# A minibinder against a folate-pathway pyrophosphokinase

The starting design is a 66-residue minibinder that meets its target mainly through its N-terminal loop and helix 3. The target is 2-amino-4-hydroxy-6-hydroxymethyldihydropteridine pyrophosphokinase from an Acidobacteriota bacterium.

Target: MSSSHDQDFSSAVFLALGSNLGNREEQLQAALGALVEEGVNVVTCSSVYRTDPLYVLDQPDFLNMVCKVQTDLSAHGLLESCLRVERRLGRSRHVDKGPREIDVDILFFGQAIIDDQTLVVPHPLLYERNFVLVPLAEIAPLFRDPRTGVTVLELKNRSQDESGVERVGRLSHC

Starting binder: MPIGYSFEFMMEMARELAEKSGLMSEEELEEELEEIKKIEARELRNYLIYKLIEKLFEAYEEKLKQ

The two are predicted to dock like this:
Amino acid sequence: MSSSHDQDFSSAVFLALGSNLGNREEQLQAALGALVEEGVNVVTCSSVYRTDPLYVLDQPDFLNMVCKVQTDLSAHGLLESCLRVERRLGRSRHVDKGPREIDVDILFFGQAIIDDQTLVVPHPLLYERNFVLVPLAEIAPLFRDPRTGVTVLELKNRSQDESGVERVGRLSHC
Amino acid sequence: MPIGYSFEFMMEMARELAEKSGLMSEEELEEELEEIKKIEARELRNYLIYKLIEKLFEAYEEKLKQ
């Protein structure tokens, strides 16, 4: 049964960041800096986690993290900021390291459920992936998912994902 | 599946797994990829291609057990 009082702290915004570029911690740090330049205030960062390559492919490990942010932007405005950060940082990888990406994805935008042509929130993959649920549970275990009504910790405990996720450290400027 | 793979890379993964599993013909796979590619919301697009890859991978694993 939901409460309708003003003191519901479920207005938090969470982003997932991922990189498999060679100097991946520097890419994550650069993405956080670029978000701040876009006016997105980074409030809390998870540890950085290394995740196994997908299935049978021999690929570099990804580094993943989650952050809680504050912003005056709408969800679609935040999407545009995330896209700008990705474009700005993606240019630097071409010559030396082969194809590399930095991804910045919206996981939750408070209690919003968005399913329109340009944006889906909560992110539909979060429910099935430890590389999101583990770092998210580190920083926001009691946040309630608007789609299922249960906490992030409960989502993590229900997850059937068996892929390896290993904490490797924290970024310096979080 | 890690967040961060490009959509093009995931399409190549799907093609490789379709070939290995035999679950879908090349024509069937490309029709499905084209429909997913048309989706503008990348969260939904990435979700759908991930579920396709999962289905293809499960079929490949089953084939290896025979």
């Amino acid at each position: 049964m939901s409460s309708s009082h003003d003191q519901d702290f479920s207005s938090a915004v969470f982003l997932a960041l991922g990189s498999n570029l060679g100097n991946r911690e520097e890419q994550l740090q650069a993405a956080l800096g670029a978000l701040v330049e876009e006016g997105v205030n980074v409030v809390t960062c998870s540890s950085v986690y290394r995740t196994d390559p997908l299935y049978v492919l021999d690929q570099p490990d990804f580094l993943n993290m989650v952050c809680k942010v504050q912003t005056d932007l709408s969800a679609h405005g935040l999407l545009e900021s995330c896209l700008r950060v990705e474009r700005r940082l993606g240019r630097s990888r071409h010559v030396d390291k082969g194809p590399r990406e930095i991804d910045v994805d919206i996981l939750f935008f408070g209690q919003a459920i968005i399913d329109d042509q340009t944006l889906v929130v909560p992110h539909p993959l979060l429910y099935e992936r430890n590389f999101v649920l583990v770092p998210l549970a580190e920083i926001a275990p009691l946040f309630r998912d608007p789609r299922t009504g249960v906490t992030v910790l409960e989502l993590k405990n229900r997850s059937q994902d068996e892929s390896g996720v290993e904490r490797v450290g924290r970024l310096s400027h979080c | 599946m890690p967040i961060g793979y490009s959509f093009e890379f995931m399409m190549e993964m799907a093609r490789e797994l379709a070939e290995k599993s035999g679950l879908m013909s090349e024509e069937e796979l490309e029709e499905e990829l084209e429909e997913i590619k048309k989706i503008e919301a990348r969260e939904l697009r990435n979700y759908l291609i991930y579920k396709l890859i999962e289905k293809l991978f499960e079929a490949y694993e089953e084939k290896l057990k025979q």

The N-terminal loop lies against target L54, F62, F131 and V132. Helix 3 runs along target L119 to R129, with binder R42 and K51 forming salt bridges. All structures and outcomes here are computed, and none comes from an assay. Each variant is built on the running best and compared with it. Substitutions always name binder residues.

## The N-terminal loop and helix 3

Predict the consequence of M1→I + R42→H + N46→W + F57→I for target engagement. M1 touches target L54, R42 pairs with target E86 and D105, N46 grazes target L125, and F57 rests on target Y55.

Prediction: Probably weaker engagement. No reliable pose emerges. Histidine, shorter and mostly neutral, may be unable to keep arginine's salt bridges, though any of the substitutions could contribute.

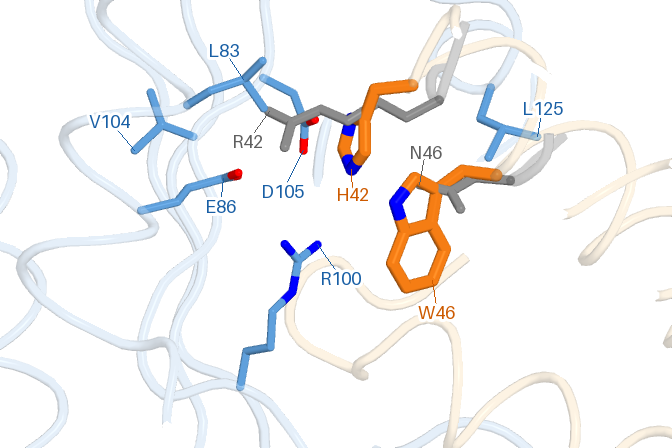
R42→H and N46→W near target E86, D105 and L125, with old side chains gray, new ones orange and target residues blue. These views use one predicted model apiece and draw its polar contacts as dashes; only those that persist from model to model count as bonds in the text.

Is binding worse or better with P2→L? P2 sits against target F62 and F131.

Prediction: Better, and this becomes the running best. L2 contacts target D105, H123, L125, F131 and V132, and its backbone hydrogen-bonds to D105, although binder Y50 loses its bond to target R129. Leucine probably reaches further into this largely hydrophobic patch, and it has the backbone NH that proline lacks.

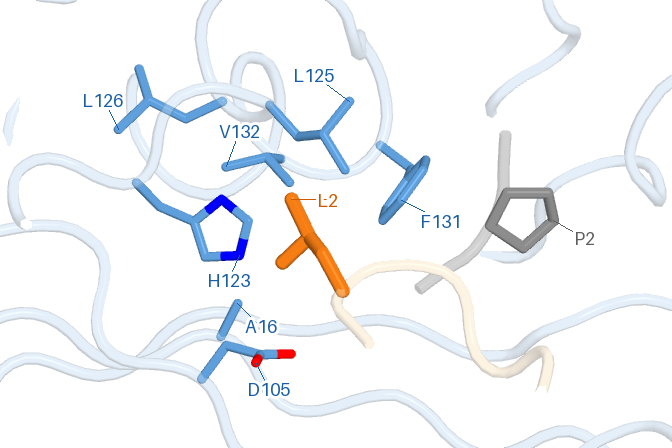
P2→L near target D105, H123 and F131, with the old binder laid onto the new pose.

Would Y50→F be a step backward? Y50 lies on target L54, L125 and R129.

Prediction: No, more like standing still, so tyrosine stays. F50 keeps those contacts and adds target Y55, while binder M13 and E40 lose some packing. The ring seems to matter more than the hydroxyl.

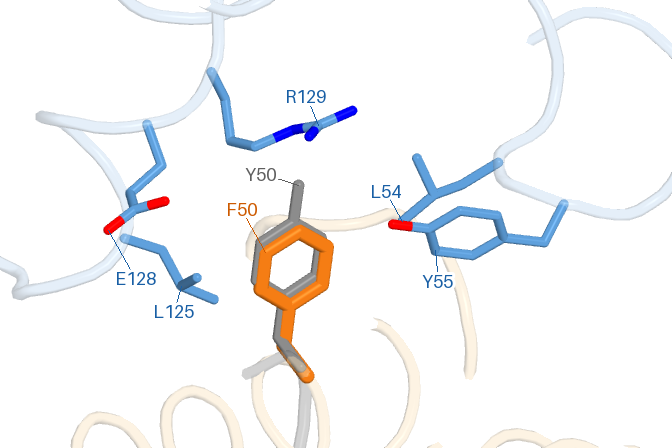
Y50→F near target L54, Y55, L125 and R129.

What happens when the binder carries E43→P? E43 nestles against target L119, V120, H123 and P124 and hydrogen-bonds to the V120 backbone.

Prediction: Binding probably deteriorates sharply, and the pose becomes uncertain. Proline cannot make that side-chain hydrogen bond and may distort the start of helix 3.

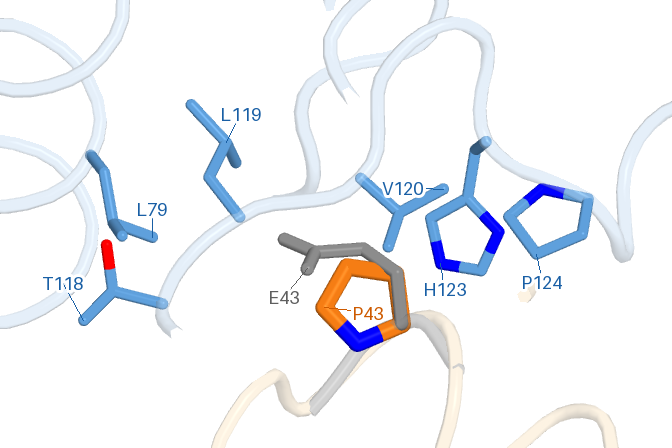
E43→P near target V120, H123 and P124, with the variant laid onto the earlier pose.

How does Y5→I + E8→Y + M10→V affect engagement? Y5 hydrogen-bonds to the target L54 backbone and touches target L54, L57, Q59, F62 and P99. E8 has no stable contact, and M10 touches target L54.

Prediction: Probably much weaker engagement, with no dependable pose. Losing Y5's ring and hydroxyl is a plausible cause, but its effect is not isolated.

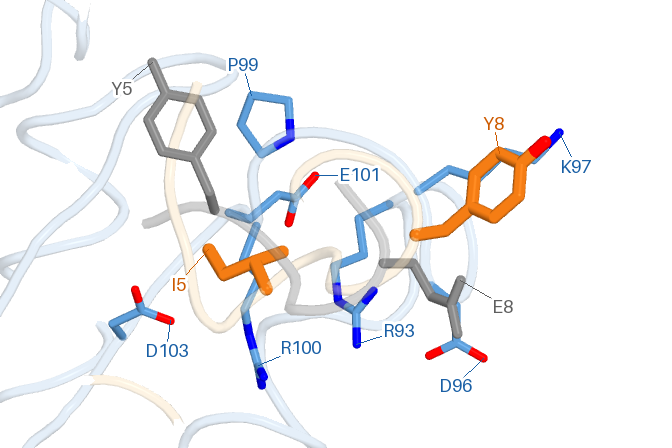
Y5→I and E8→Y near target K97, P99 and R100, with the variant laid onto the earlier pose.

## Around the start of helix 3

Is binding worse or better with L44→R? L44 only brushes target V120 and P124.

Prediction: Better, and R44 is carried forward. It forms a salt bridge with target D115, hydrogen-bonds to the target D116 backbone and rests on V120. A long, positive side chain apparently reaches an acidic edge that leucine cannot use.

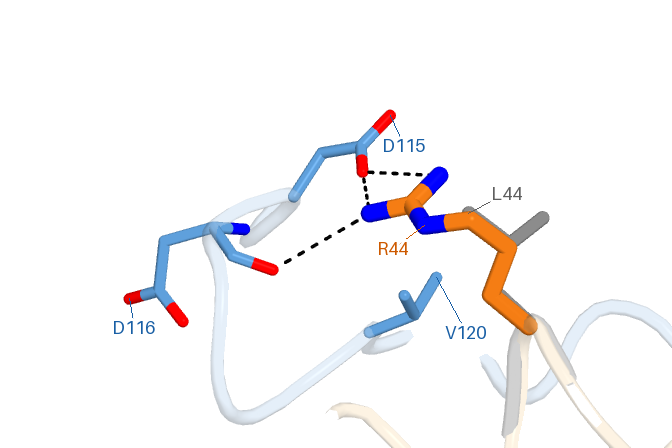
L44→R near target D115, D116 and V120.

Would I3→V + Y5→N + A41→S + E43→S set the binder back? I3 grazes target L125, R129 and F131, and Y5 bonds to the target L54 backbone. A41 pairs backbones with target Q117, and E43 bonds to target V120.

Prediction: Yes, binding worsens greatly, and the binder cannot be placed with confidence. Shortening Y5 and E43 may remove two anchors at once.

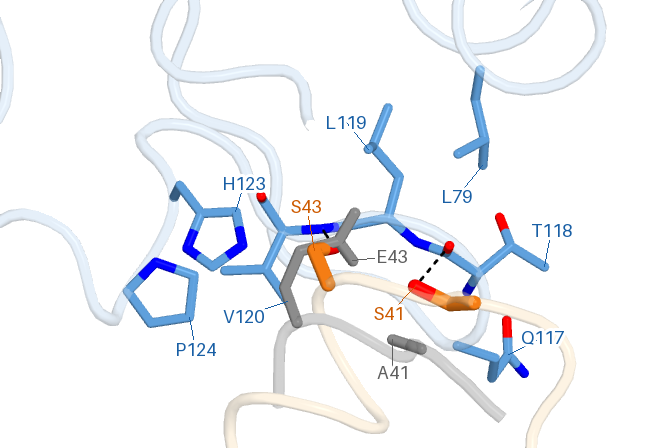
E43→S and A41→S near target Q117, V120 and H123.

What happens with F9→E + M24→L + E43→P? F9 touches target Q59 and G98, M24 has no lasting contact, and E43 holds its site at target V120.

Prediction: Binding probably deteriorates sharply. P43 still touches target V120, H123 and P124 but loses the hydrogen bond and the L119 contact. Neither E9 nor L24 engages the target steadily. Proline is the likeliest cause, given its effect alone.

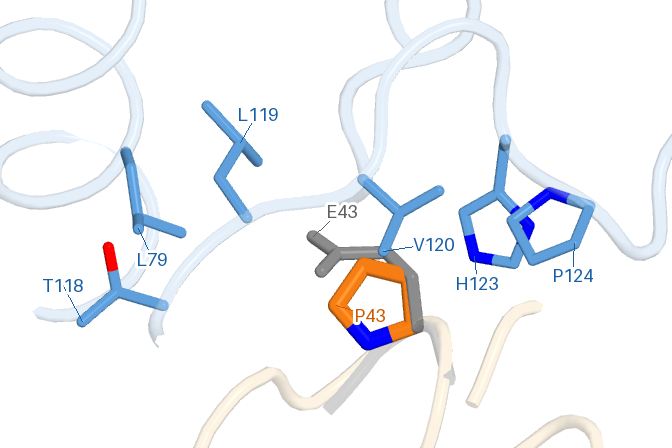
E43→P near target L119, V120, H123 and P124.

## The N-terminus and the face of helix 3

Predict the consequence of M1→G + I3→T + M13→I + N46→D. M1's backbone bonds to target D105, I3 grazes target L125, R129 and F131, M13 touches target L57, and N46 brushes target L125.

Prediction: Probably stronger engagement, and all four substitutions join the running best. G1's backbone bonds to target D103, I13 meets target V56, and binder L2 gains a backbone bond to target R129. T3 stays peripheral, while D46 sits near the like-charged target D105. A reseated N-terminus may outweigh that repulsion, but no single substitution can be credited.

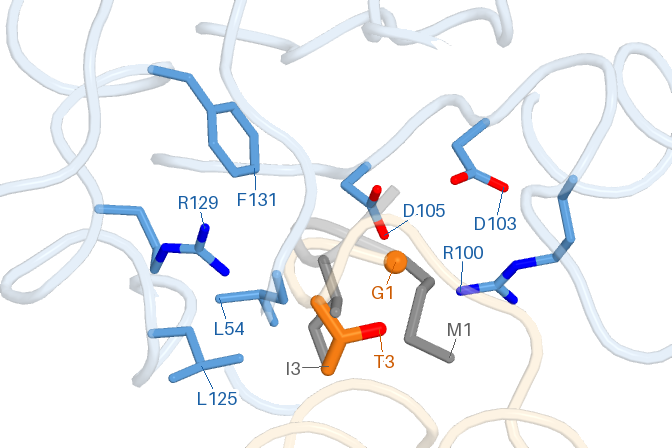
I3→T and M1→G near target D103, D105 and R129.

Is binding worse or better with L2→V + E43→R + D46→P + I53→G? L2 fills the patch around target F131, E43 bonds to target V120, D46 neighbors target D105, and I53 touches target Y55.

Prediction: Far worse, with no trustworthy pose. Two well-connected side chains change, and proline and glycine may also destabilize helix 3.

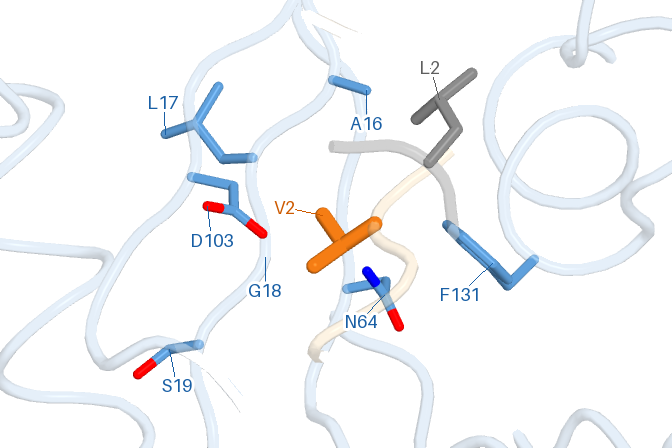
L2→V near target A16, D103 and F131, with the variant laid onto the earlier pose.

Would I13→L + E40→K + R42→E + F57→I be a step backward? I13 touches target V56, E40 hydrogen-bonds to target Q117, R42 bridges target E86 and D105, and F57 rests on target Y55.

Prediction: Yes, binding worsens. E42 loses both salt bridges and merely grazes target L83, while K40 loses the Q117 bond. L13 shifts to target L57, and I57 stays on target Y55. Reversing the charge at an acidic site probably contributes.

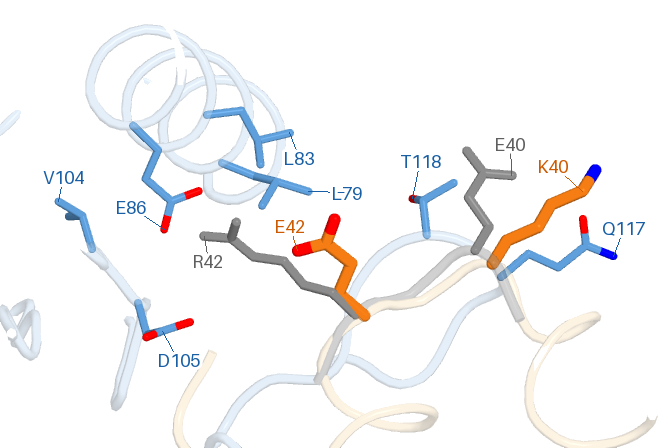
R42→E and E40→K near target E86, D105 and Q117.

What happens with Y50→F on this running best? Y50 still lies on target L54, L125 and R129.

Prediction: Binding probably stays level, and tyrosine is retained. F50 makes the same contacts, though binder Y5 leaves target F62. The hydroxyl again looks dispensable.

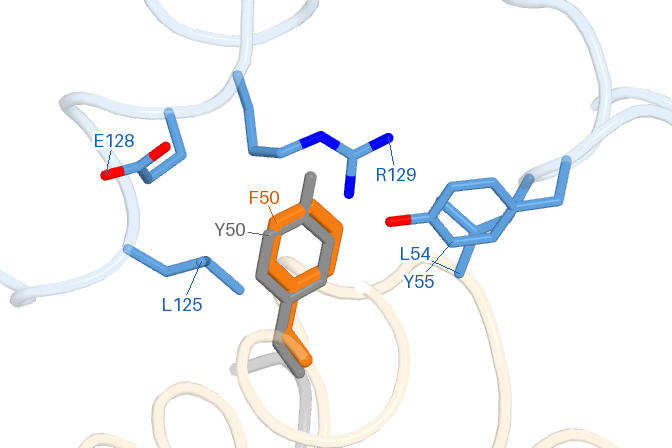
Y50→F beside target L54, L125 and R129.

How does L2→P + E43→N + F57→E affect engagement? L2 occupies the target F131 patch and bonds to target R129, E43 bonds to target V120, and F57 covers target Y55.

Prediction: Probably much weaker engagement. P2 packs less extensively and loses its backbone bond, N43 keeps its bond but leaves target L119, and E57 only skims target Y55. Undoing the earlier gain at position 2 likely explains part of the drop.

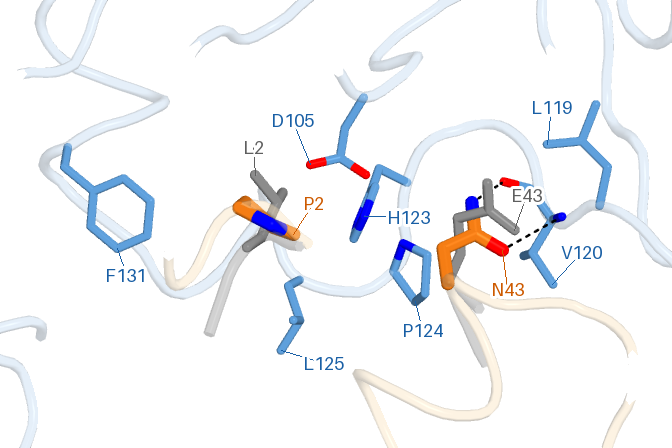
L2→P and E43→N near target V120, H123 and F131.

## The target's Y55 loop and the binder's loops

Is binding worse or better with F9→E + L17→Y + I53→V? F9 touches target V56, Q59 and G98, binder L17 has no stable contact, and I53 rests on target Y55.

Prediction: Better, and all three are kept. Y17 hydrogen-bonds to the target Y55 backbone, V53 stays on Y55, and E9 makes no steady contact. Binder T3 gains a backbone bond to target R129, and binder Y5 switches its bond from target L54 to V56. The new bonds may more than repay the lost F9 packing, though the substitutions are not tested separately.

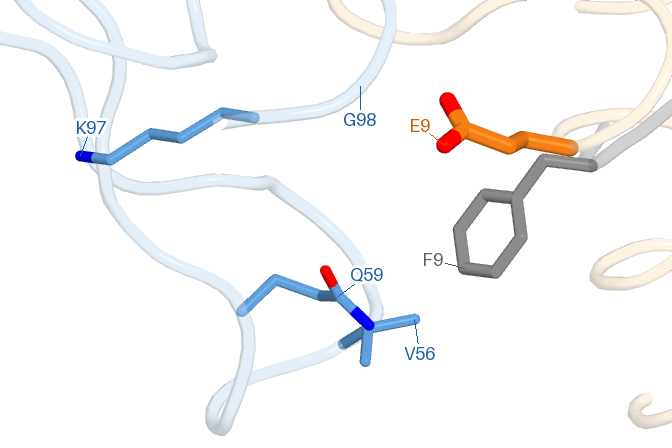
F9→E near target V56, Q59 and G98.

Would G1→A + A41→M + E54→Q + F57→I set the binder back? G1 bonds to target D103, A41 pairs backbones with target Q117, E54 sits near the like-charged target E128, and F57 touches target Y55.

Prediction: Yes, binding worsens greatly. A1 keeps its bond, but Q54 and I57 have no lasting contacts. M41 packs against the target's Q117 loop without the backbone pairing, and binder E40 also loses its bond there. Methionine's bulk may pry the loops apart.

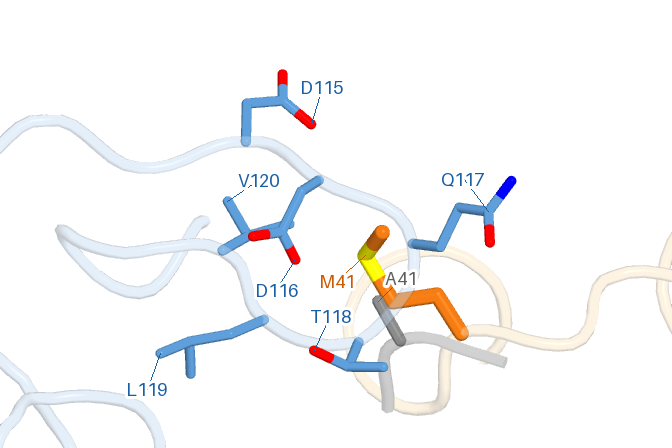
A41→M near target D116, Q117, T118 and V120.

What happens when the binder carries L2→Y? L2 contacts target D105, H123, L125, L126 and V132, and its backbone bonds to target R129.

Prediction: Binding probably deteriorates sharply. Y2 stays in the patch and hydrogen-bonds to the target L126 backbone, but binder positions 2 and 3 lose their backbone bonds to R129, and binder Y5 loses its bond to target V56. The larger ring seems to displace the N-terminal loop.

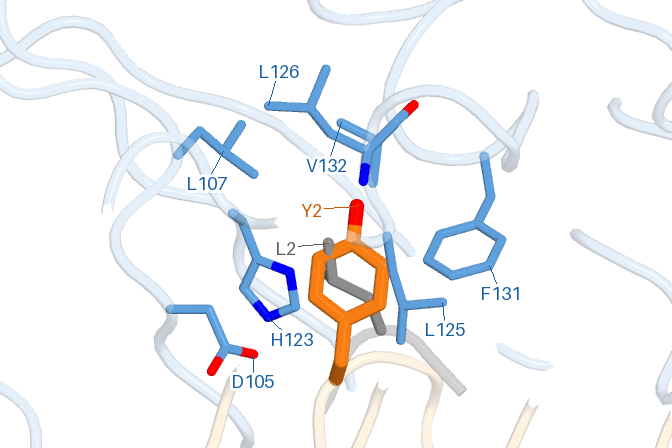
L2→Y near target H123, L126, F131 and V132.

## What this target wants

The overall best is the variant that adds F9→E + L17→Y + I53→V to the earlier retained substitutions. It has a confidently modelled interface and is predicted to bind far better than the start.

Final binder: GLTGYSFEEMMEIAREYAEKSGLMSEEELEEELEEIKKIEARERRDYLIYKLVEKLFEAYEEKLKQ

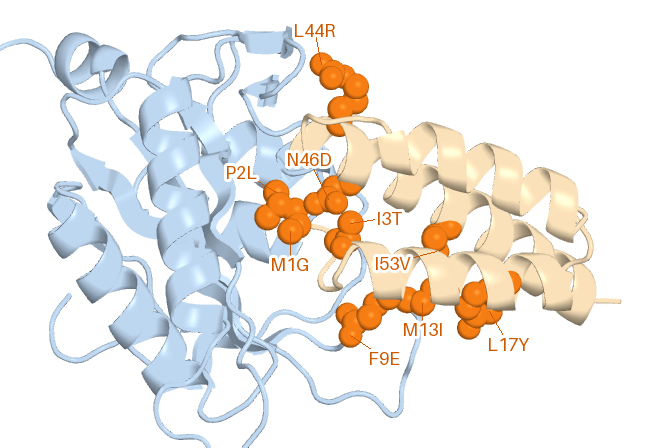
The final complex, with the target pale blue, the binder pale orange and side chains that differ from the start as orange spheres.

The predictions favor leucine at binder position 2, in the target's H123, L125 and V132 patch, and arginine at 44, facing target D115. Each gives a predicted gain alone. Position 50 accepts either tyrosine or phenylalanine.

With less certainty, since the evidence comes mostly from combined substitutions, they favor a small residue at 41, arginine at 42 between target E86 and D105, and glutamate at 43 against the target V120 backbone. They also favor tyrosines at 5 and 17 to hydrogen-bond with the target's Y55 loop, and phenylalanine at 57 to cover Y55.

They argue against proline or tyrosine at 2 and proline at 43, and more tentatively against bulk at 41 or a negative charge at 42.